Reading the interface of a minibinder against a bacterial NAD(+) diphosphatase

The binder covers a patch of the bacterial NAD(+) diphosphatase made of a glutamate-rich helix, the loops on either side of it and the edge of a neighbouring β-strand. All structures and effects described here come from modelling, and none has been checked by experiment.

Target sequence: MKFTYCPDCGTKLIQKEIGDEGLMPYCENCKKPLFDMFSTCIIALVVNEYGEAALLRQGYISHQYYNLVSGYMKPGETAEYTAAREVEEEIGVPVERLRFVGTYWFGKKDMLMIGFIAEAKKRELKLSGEVDAAEWVDASRAIDMVHPGGSVSYALLEYYLKEQESIRQKGSSL

Starting binder, 79 residues: MDAFRRFRVTLKDGRIIYADHNEKTVPGGYLIFLYYDELTRLTYVLRAKAKPGRTAEEALREALREHFGTDDFTVEELD

Computed backbone of the complex, before any changes:
């Protein structure tokens, strides 16, 4: 996101050479450059002890595909904290354990997404007002219900399924 | 606004873990505390009921007792 006016004082920004950054928006009143900003959010693949994933339907995002739990980070939170909080707020599931998968750039919204696998015990999903429907779906089928190819939801499910396949193969050798 | 709080927990065997907390509750009136376990490479989510007059440290001690099955640890909040 680029600024036209200084967010602190309202002065119109100029372009000024700032070292290795080159030309940057600059506030002459505050005497500071402004760096581009972007949103940060989490996305969490919630899985239970039966290998099922929690899929959500949110009409304002997609009428055709299911989604995973996601939410913006708030100041004062770590990404892990946000993931646990958002899962419980959106679908009523107490997360027991988290693991970080990776980060994903979502260019359409100028957004950094931080991806997790969140482990919880299976229970009835209790939806927030922002969620139209949610269900537990076997992860091997769930991957065909999210936005295909290149989506973060697909990437997290693919990661989880590969991880589960690796565990099954290693377990047979011990 | 919402303050990040970190607690240093020393277990009986000498292991040190750090439990992280934001003062907001989650649904059902629970406080949650997150700690990263270097051995398992997982972040564990601990919870305890928020109650009038109950400090965050008291809530954390309850959550730790449930998680580890013992009271044998020390807790120190870090600034």
């Amino acid at each position: 996101m680029k600024f036209t006016y200084c967010p602190d004082c309202g002065t119109k920004l100029i372009q000024k050479e700032i070292g290795d950054e080159g030309l940057m928006p600059y506030c002459e009143n505050c005497k500071k450059p402004l760096f581009d900003m972007f949103s940060t959010c989490i996305i969490a693949l919630v899985v239970n002890e039966y290998g099922e994933a929690a899929l959500l339907r949110q009409g304002y995002i997609s009428h055709q595909y299911y989604n995973l739990v996601s939410g913006y980070m708030k100041p004062g939170e770590t990404a892990e904290y946000t993931a646990a909080r958002e899962v419980e707020e959106e679908i009523g599931v107490p997360v027991e354990r988290l693991r970080f998968v990776g980060t994903y750039w979502f260019g359409k919204k100028d957004m950094l997404m931080i991806g997790f696998i969140a482990e919880a015990k299976k229970r009835e999903l209790k939806l927030s007002g922002e969620v139209d429907a949610a269900e537990w779906v076997d992860a091997s089928r769930a991957i065909d219900m999210v936005h295909p190819g290149g989506s973060v939801s697909y990437a997290l499910l693919e990661y989880y399924l590969k991880e589960q396949e690796s565990i099954r193969q290693k377990g047979s050798s011990l | 606004m919402d303050a990040f709080r970190r607690f240093r927990v020393t277990l009986k065997d000498g292991r040190i873990i750090y439990a992280d907390h934001n003062e907001k509750t989650v649904p059902g009136g629970y406080l949650i505390f997150l700690y990263y376990d270097e051995l398992t490479r997982l972040t564990y989510v601990l919870r305890a009921k928020a109650k009038p007059g109950r400090t965050a440290e008291e809530a954390l001690r309850e959550a730790l007792r449930e998680h580890f099955g013992t009271d044998d640890f020390t807790v120190e909040e870090l600034d």

At the outset, the binder's fourth strand pairs with that edge, with backbone hydrogen bonds from binder T43 and V45 to target L98 and E96. Binder N22, I32 and L34 gather around Y81 on the target helix, and a binder loop lies over target E88 and E89. Each step makes one mutation in the parent sequence, meaning the best design up to that point.

Step 1 is R47→K, and predicted affinity falls. In the parent, binder R47 forms a salt bridge with target E88 and rests against P94. With lysine, the model cannot place the binder reliably. The positive charge is kept, so the likely loss is arginine's extra reach and its flat guanidinium group, which is well shaped to meet a carboxylate.

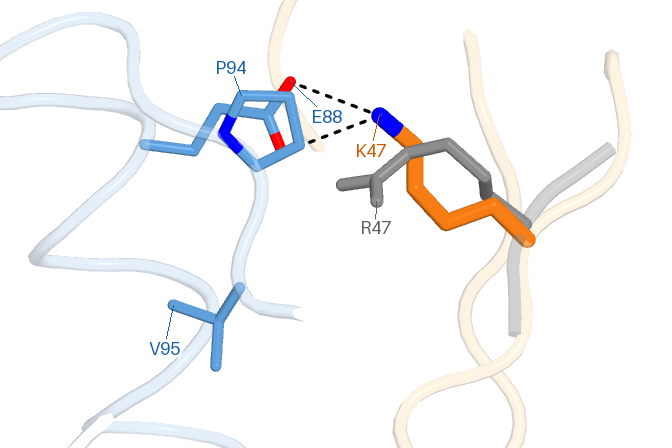
R47→K near target E88, P94 and V95, with the old side chain in gray, the new one in orange and target residues in blue. Dashes in these pictures mark polar contacts in a single prediction; only those that persist from model to model count as bonds in the text.

Step 2, K24→P, brings a large fall in predicted affinity. Binder K24 sits in a loop close to target K74, so removing its charge might seem helpful, yet the variant has no dependable binding mode. Proline also restricts the backbone and removes an amide hydrogen, and that may distort the loop enough to outweigh any relief from repulsion.

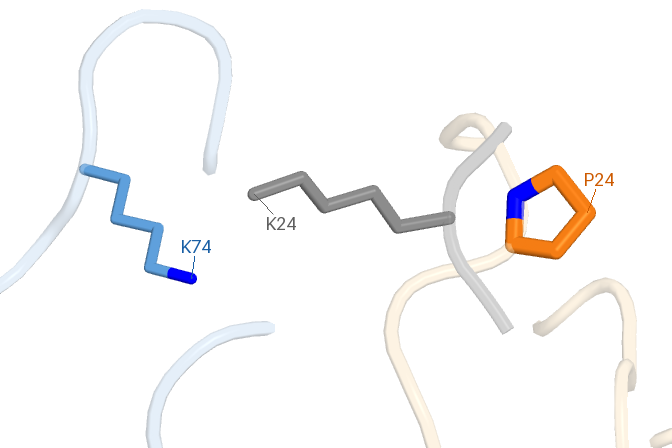
K24→P shown with target K74.

With P27→V in step 3, predicted affinity rises. The proline lies against target E88 and E89, while the valine keeps only E88. The gains appear elsewhere: binder N22 now touches and hydrogen-bonds to target E77, and binder T25 settles against Y81. A plausible reading is that releasing the proline's constraint lets the loop and its neighbours seat better. V27 goes into the parent sequence.

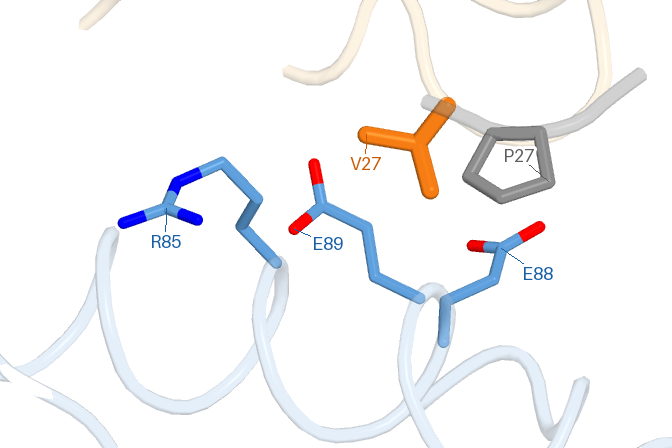
P27→V beside target R85, E88 and E89.

Step 4 tries R41→K and leaves predicted affinity about the same. Either side chain, on the binder's fourth strand, only grazes target R99, so there is little to gain or lose. Some way off, binder N22 trades its hydrogen bond to target E77 for one to the backbone of G76. The parent keeps R41.

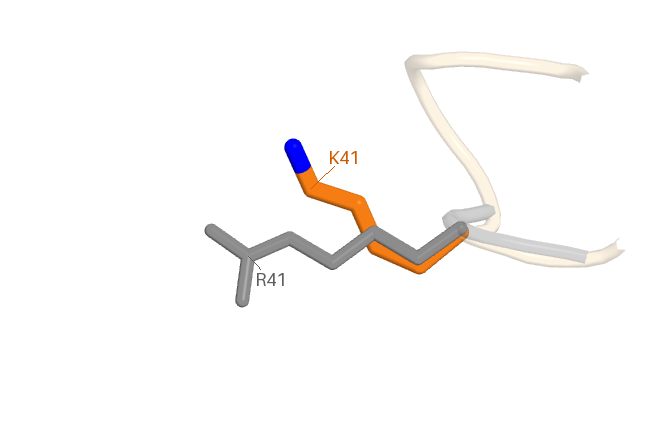
R41→K, with no target residue near enough to be drawn.

G28→Y, step 5, makes no real difference to predicted affinity. Binder G28 is only just in contact with target E88. Tyrosine leans on that residue and hydrogen-bonds to the backbone of target E89, while binder V27 picks up E89 and binder I32 picks up R85. There is evidently room for a large side chain, but the contacts do not explain why filling it earns nothing. The mutation is not kept.

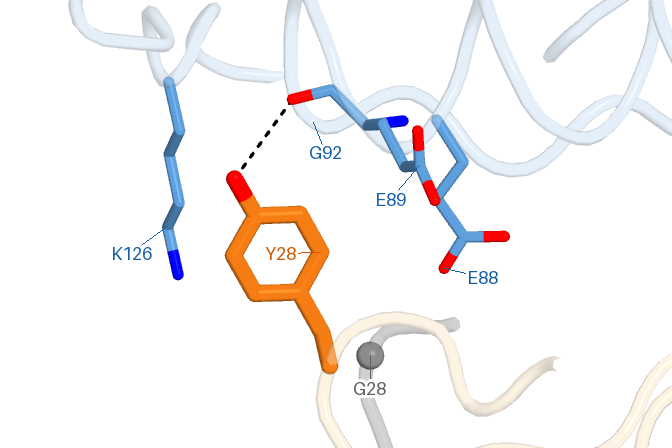
G28→Y among target E88, E89, G92 and K126.

In step 6, V45→L, predicted affinity drops steeply. Binder V45 packs against target V95 and E96, and its backbone pairs with E96. The leucine variant yields no trustworthy complex. Valine branches right next to the backbone and favors strand geometry, whereas leucine carries its bulk farther out, where it may push the paired strands apart.

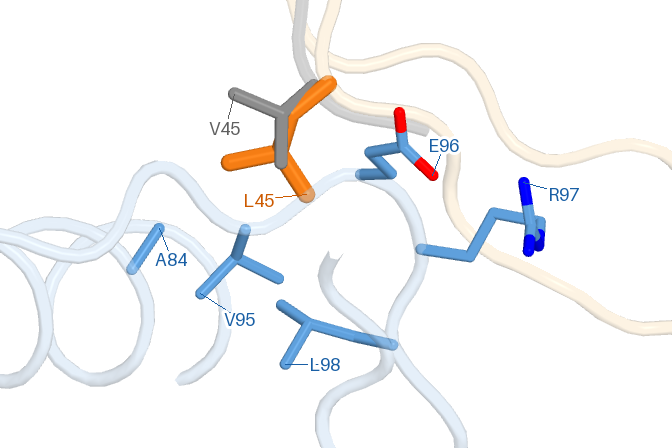
V45→L with target A84, V95, E96, R97 and L98.

Step 7 is L34→Y, and predicted affinity falls a long way. Binder L34, on the third strand, sits against E80, Y81 and A84 of the target helix. With tyrosine there, the model no longer settles on a convincing arrangement. The helix probably lies too close to the binder's sheet to admit a long, rigid ring.

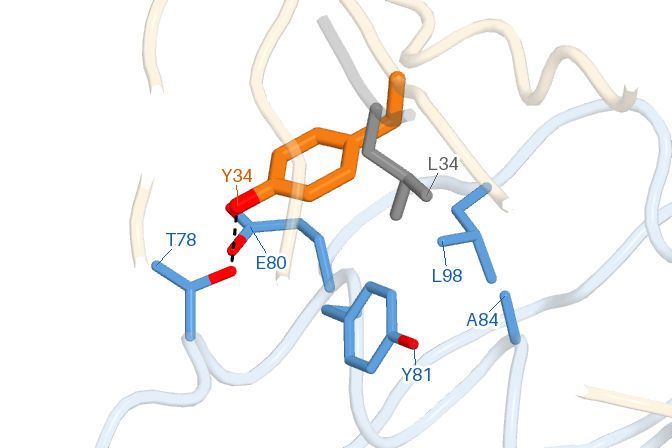
L34→Y facing target T78, E80, Y81, A84 and L98.

Step 8, N22→F, lowers predicted affinity. Binder N22 hydrogen-bonds to target E77, makes a backbone-mediated hydrogen bond with Y81 and packs against both. Phenylalanine spreads over target G76, E77, T78 and Y81 but makes neither bond. Binder F4 also loses target G76, and binder T25 loses Y81 and R85. Despite some new contacts at binder V26, V45 and R47, broader nonpolar coverage seems a poor exchange for the polar fit.

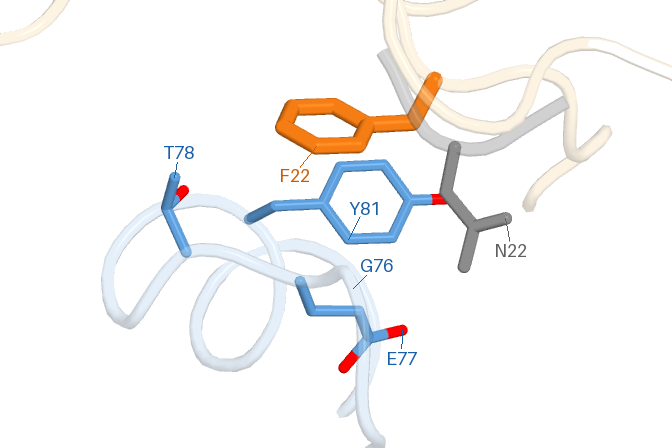
N22→F against target G76, E77, T78 and Y81.

F4→E is step 9, and the fall in predicted affinity is large. Binder F4, on the first strand, rests on target G76, where the lack of a side chain lets a ring approach the backbone. The glutamate variant cannot be positioned with any certainty. It probably suffers both from losing that nonpolar cover and from bringing a negative charge toward an acidic part of the target.

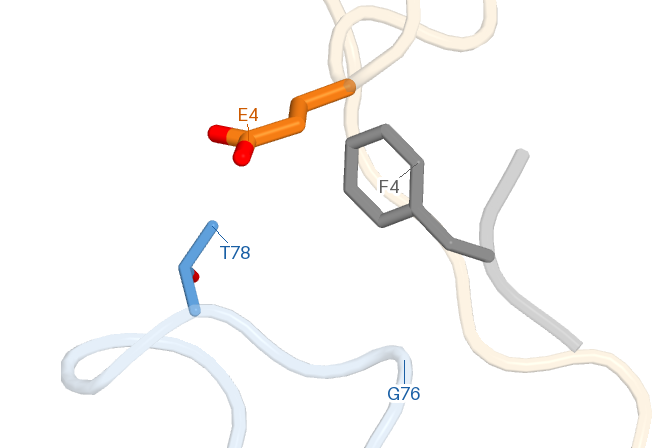
F4→E near target G76 and T78, with the variant laid onto the earlier design's pose.

For step 10, N22→V, predicted affinity goes down. Valine still touches target E77 and Y81, but the asparagine's hydrogen bonds are gone. Binder F4 and T25 lose contacts and binder I32 loses a backbone-mediated bond with Y81, although binder V45 and R47 gain a little. Since a small and a large hydrophobic residue both do worse here, the missing polar amide is a likelier cause than size.

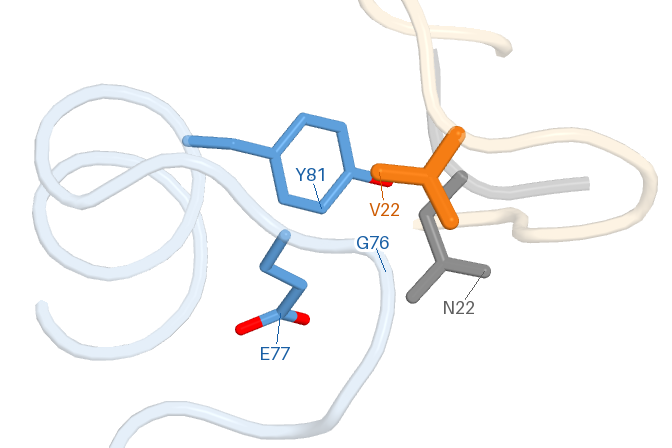
N22→V next to target G76, E77 and Y81.

Step 11 makes D20→P, and predicted affinity falls sharply. Binder D20 hardly reaches target T78 and Y81, so lost contacts do not account for the failure to find a reliable complex. The position is in the binder's second strand, however, where proline could disrupt the sheet that presents N22 and the loop after it.

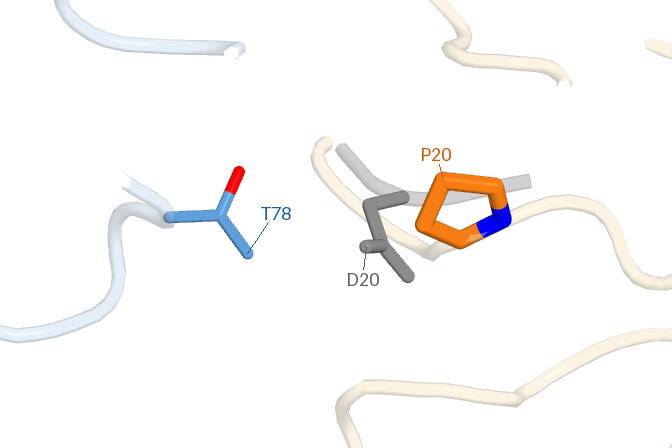
D20→P shown with target T78.

Step 12 is G28→R, and predicted affinity rises. Where glycine only brushes target E88, arginine lies along E88 and G92 and hydrogen-bonds to the backbones of target E88, E89 and K126. Binder I32 gains contact with target A84 and R85, though it loses its bond with Y81 and binder T25 loses its packing there. Backbone carbonyls at the end of a helix suit a positive hydrogen-bond donor, and arginine can engage several at once, which may be what tyrosine lacks. R28 joins V27 in the parent sequence.

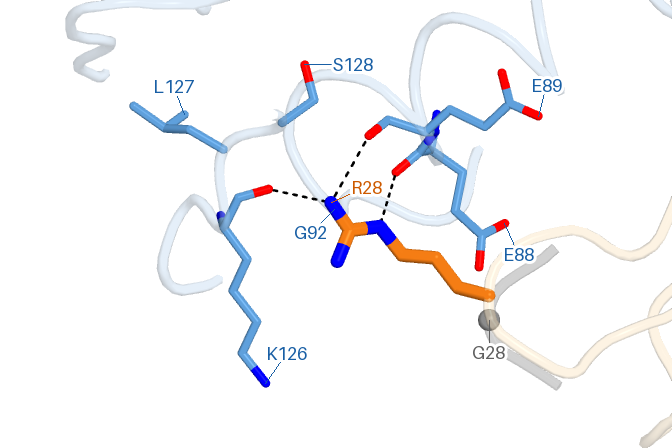
G28→R with target E88, E89, G92, K126, L127 and S128.

In step 13, R28→M sends predicted affinity far down. Methionine keeps the packing on target E88 but loses G92 and all of the arginine's hydrogen bonds. Binder I32 also comes away from target A84 and R85, while binder V45 gains A84. Methionine is long and flexible too, so the comparison suggests that arginine's value lies in its charged, hydrogen-bonding tip.

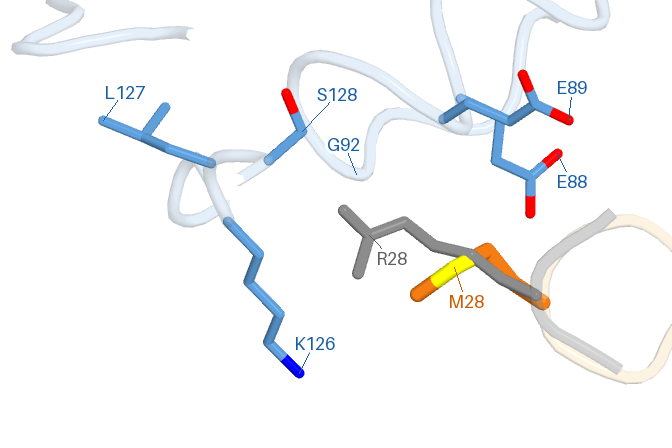
R28→M surrounded by target E88, E89, G92, K126, L127 and S128.

Predicted affinity rises with step 14, L34→V. The shorter side chain holds on to target E80 and Y81 and gives up A84, which binder V45 now touches. Binder I32 loses A84 and R85. The benefit is thus unlikely to be extra contact; more probably a compact, strand-favoring residue lets the sheet sit comfortably on the helix, which also fits the tyrosine result. V34 is carried forward with V27 and R28.

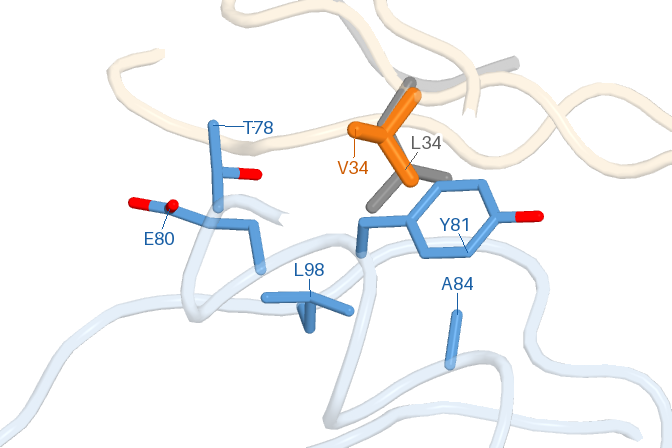
L34→V opposite target T78, E80, Y81, A84 and L98.

Step 15, V45→K, causes a large drop in predicted affinity. Binder V45 is packed against target A84, V95 and E96. Lysine keeps A84, V95 and the backbone pairing with E96, and even adds P94 and a salt bridge to E88. However, it puts a long, charged chain into a largely nonpolar spot, and binder R47 ends up near the like charge of target R123. As with leucine, the trouble may be that the site only suits a short, branched residue.

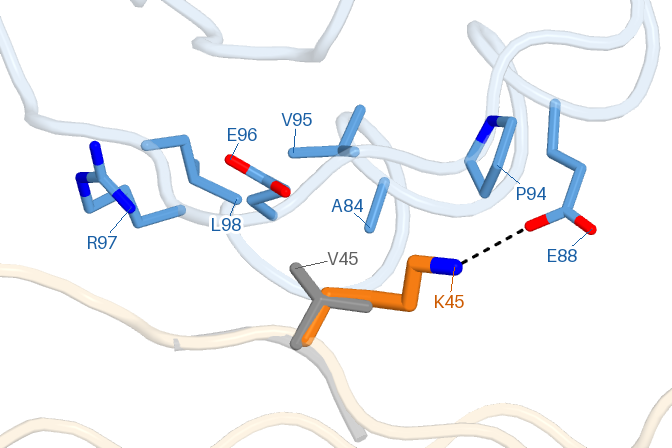
V45→K among target A84, E88, P94, V95, E96, R97 and L98.

With V27→K in step 16, predicted affinity falls heavily. In the current parent, binder V27 lies against target R85 and E88. Lysine touches E89 instead and comes close to the positive charge of target K74, while binder R28 loses its packing on E88 and G92. Binder N22 regains a backbone-mediated bond with Y81, but repulsion and a disturbed R28 seem to matter more, even with glutamates close by.

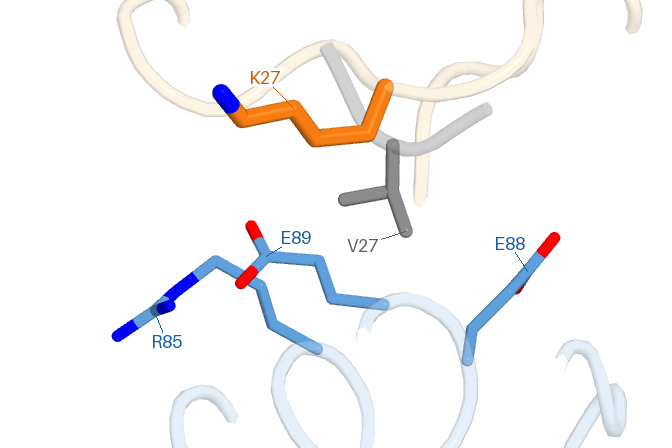
V27→K alongside target R85, E88 and E89.

Step 17 is L42→I, and predicted affinity holds roughly steady. Leucine at this position on the binder's fourth strand rests on target R99, whereas isoleucine rests on R97, and binder V45 gains a contact with L98. One hydrophobic contact with an arginine seems as good as the other. The parent keeps L42.

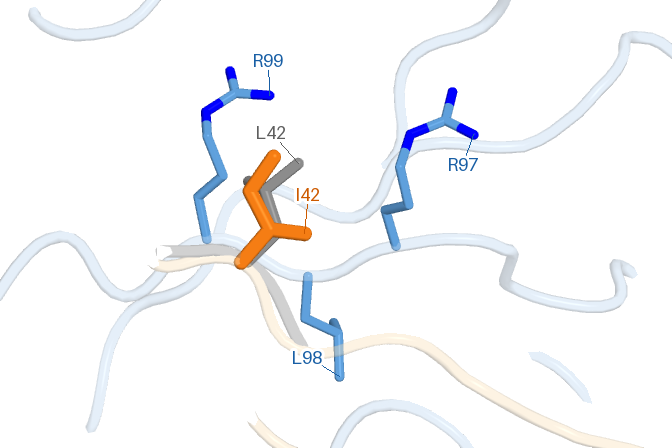
L42→I beside target R97, L98 and R99.

The best design overall is the one from step 14, carrying P27→V, G28→R and L34→V. Its predicted affinity is far above that of the starting binder, and its interface is modelled with confidence.

Final binder sequence: MDAFRRFRVTLKDGRIIYADHNEKTVVRGYLIFVYYDELTRLTYVLRAKAKPGRTAEEALREALREHFGTDDFTVEELD

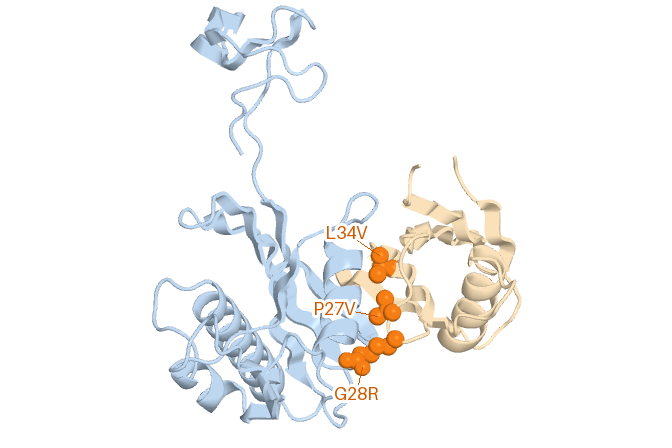
The whole final complex, with the target in pale blue, the binder in pale orange and the side chains that differ from the start as orange spheres.

For this target, the predictions favor a binder strand that pairs with the backbone of target E96 and L98, as binder V45 and T43 do, with compact, branched residues facing the helix. Valine does best of the residues tried at binder positions 34 and 45, against target E80, Y81, A84 and V95, and it also suits loop position 27, over R85 and E88. Around the end of the target helix, the models favor arginine at binder 47, for the salt bridge to E88, and at binder 28, for the backbones of E88, E89 and K126. At the other end, they favor a small hydrogen-bonding residue at binder 22, near target E77 and Y81, and the phenylalanine at binder 4 over G76. Binder positions 41 and 42 tolerate the conservative swaps tried.

The predictions argue against larger side chains at binder 34 and 45, proline at 20 or 24, glutamate at 4, and hydrophobic replacements for N22 or R28. They also disfavor lysine at 27, 45 and 47, so on this acidic patch a positive charge appears to help only when its shape and position match the groups it has to reach.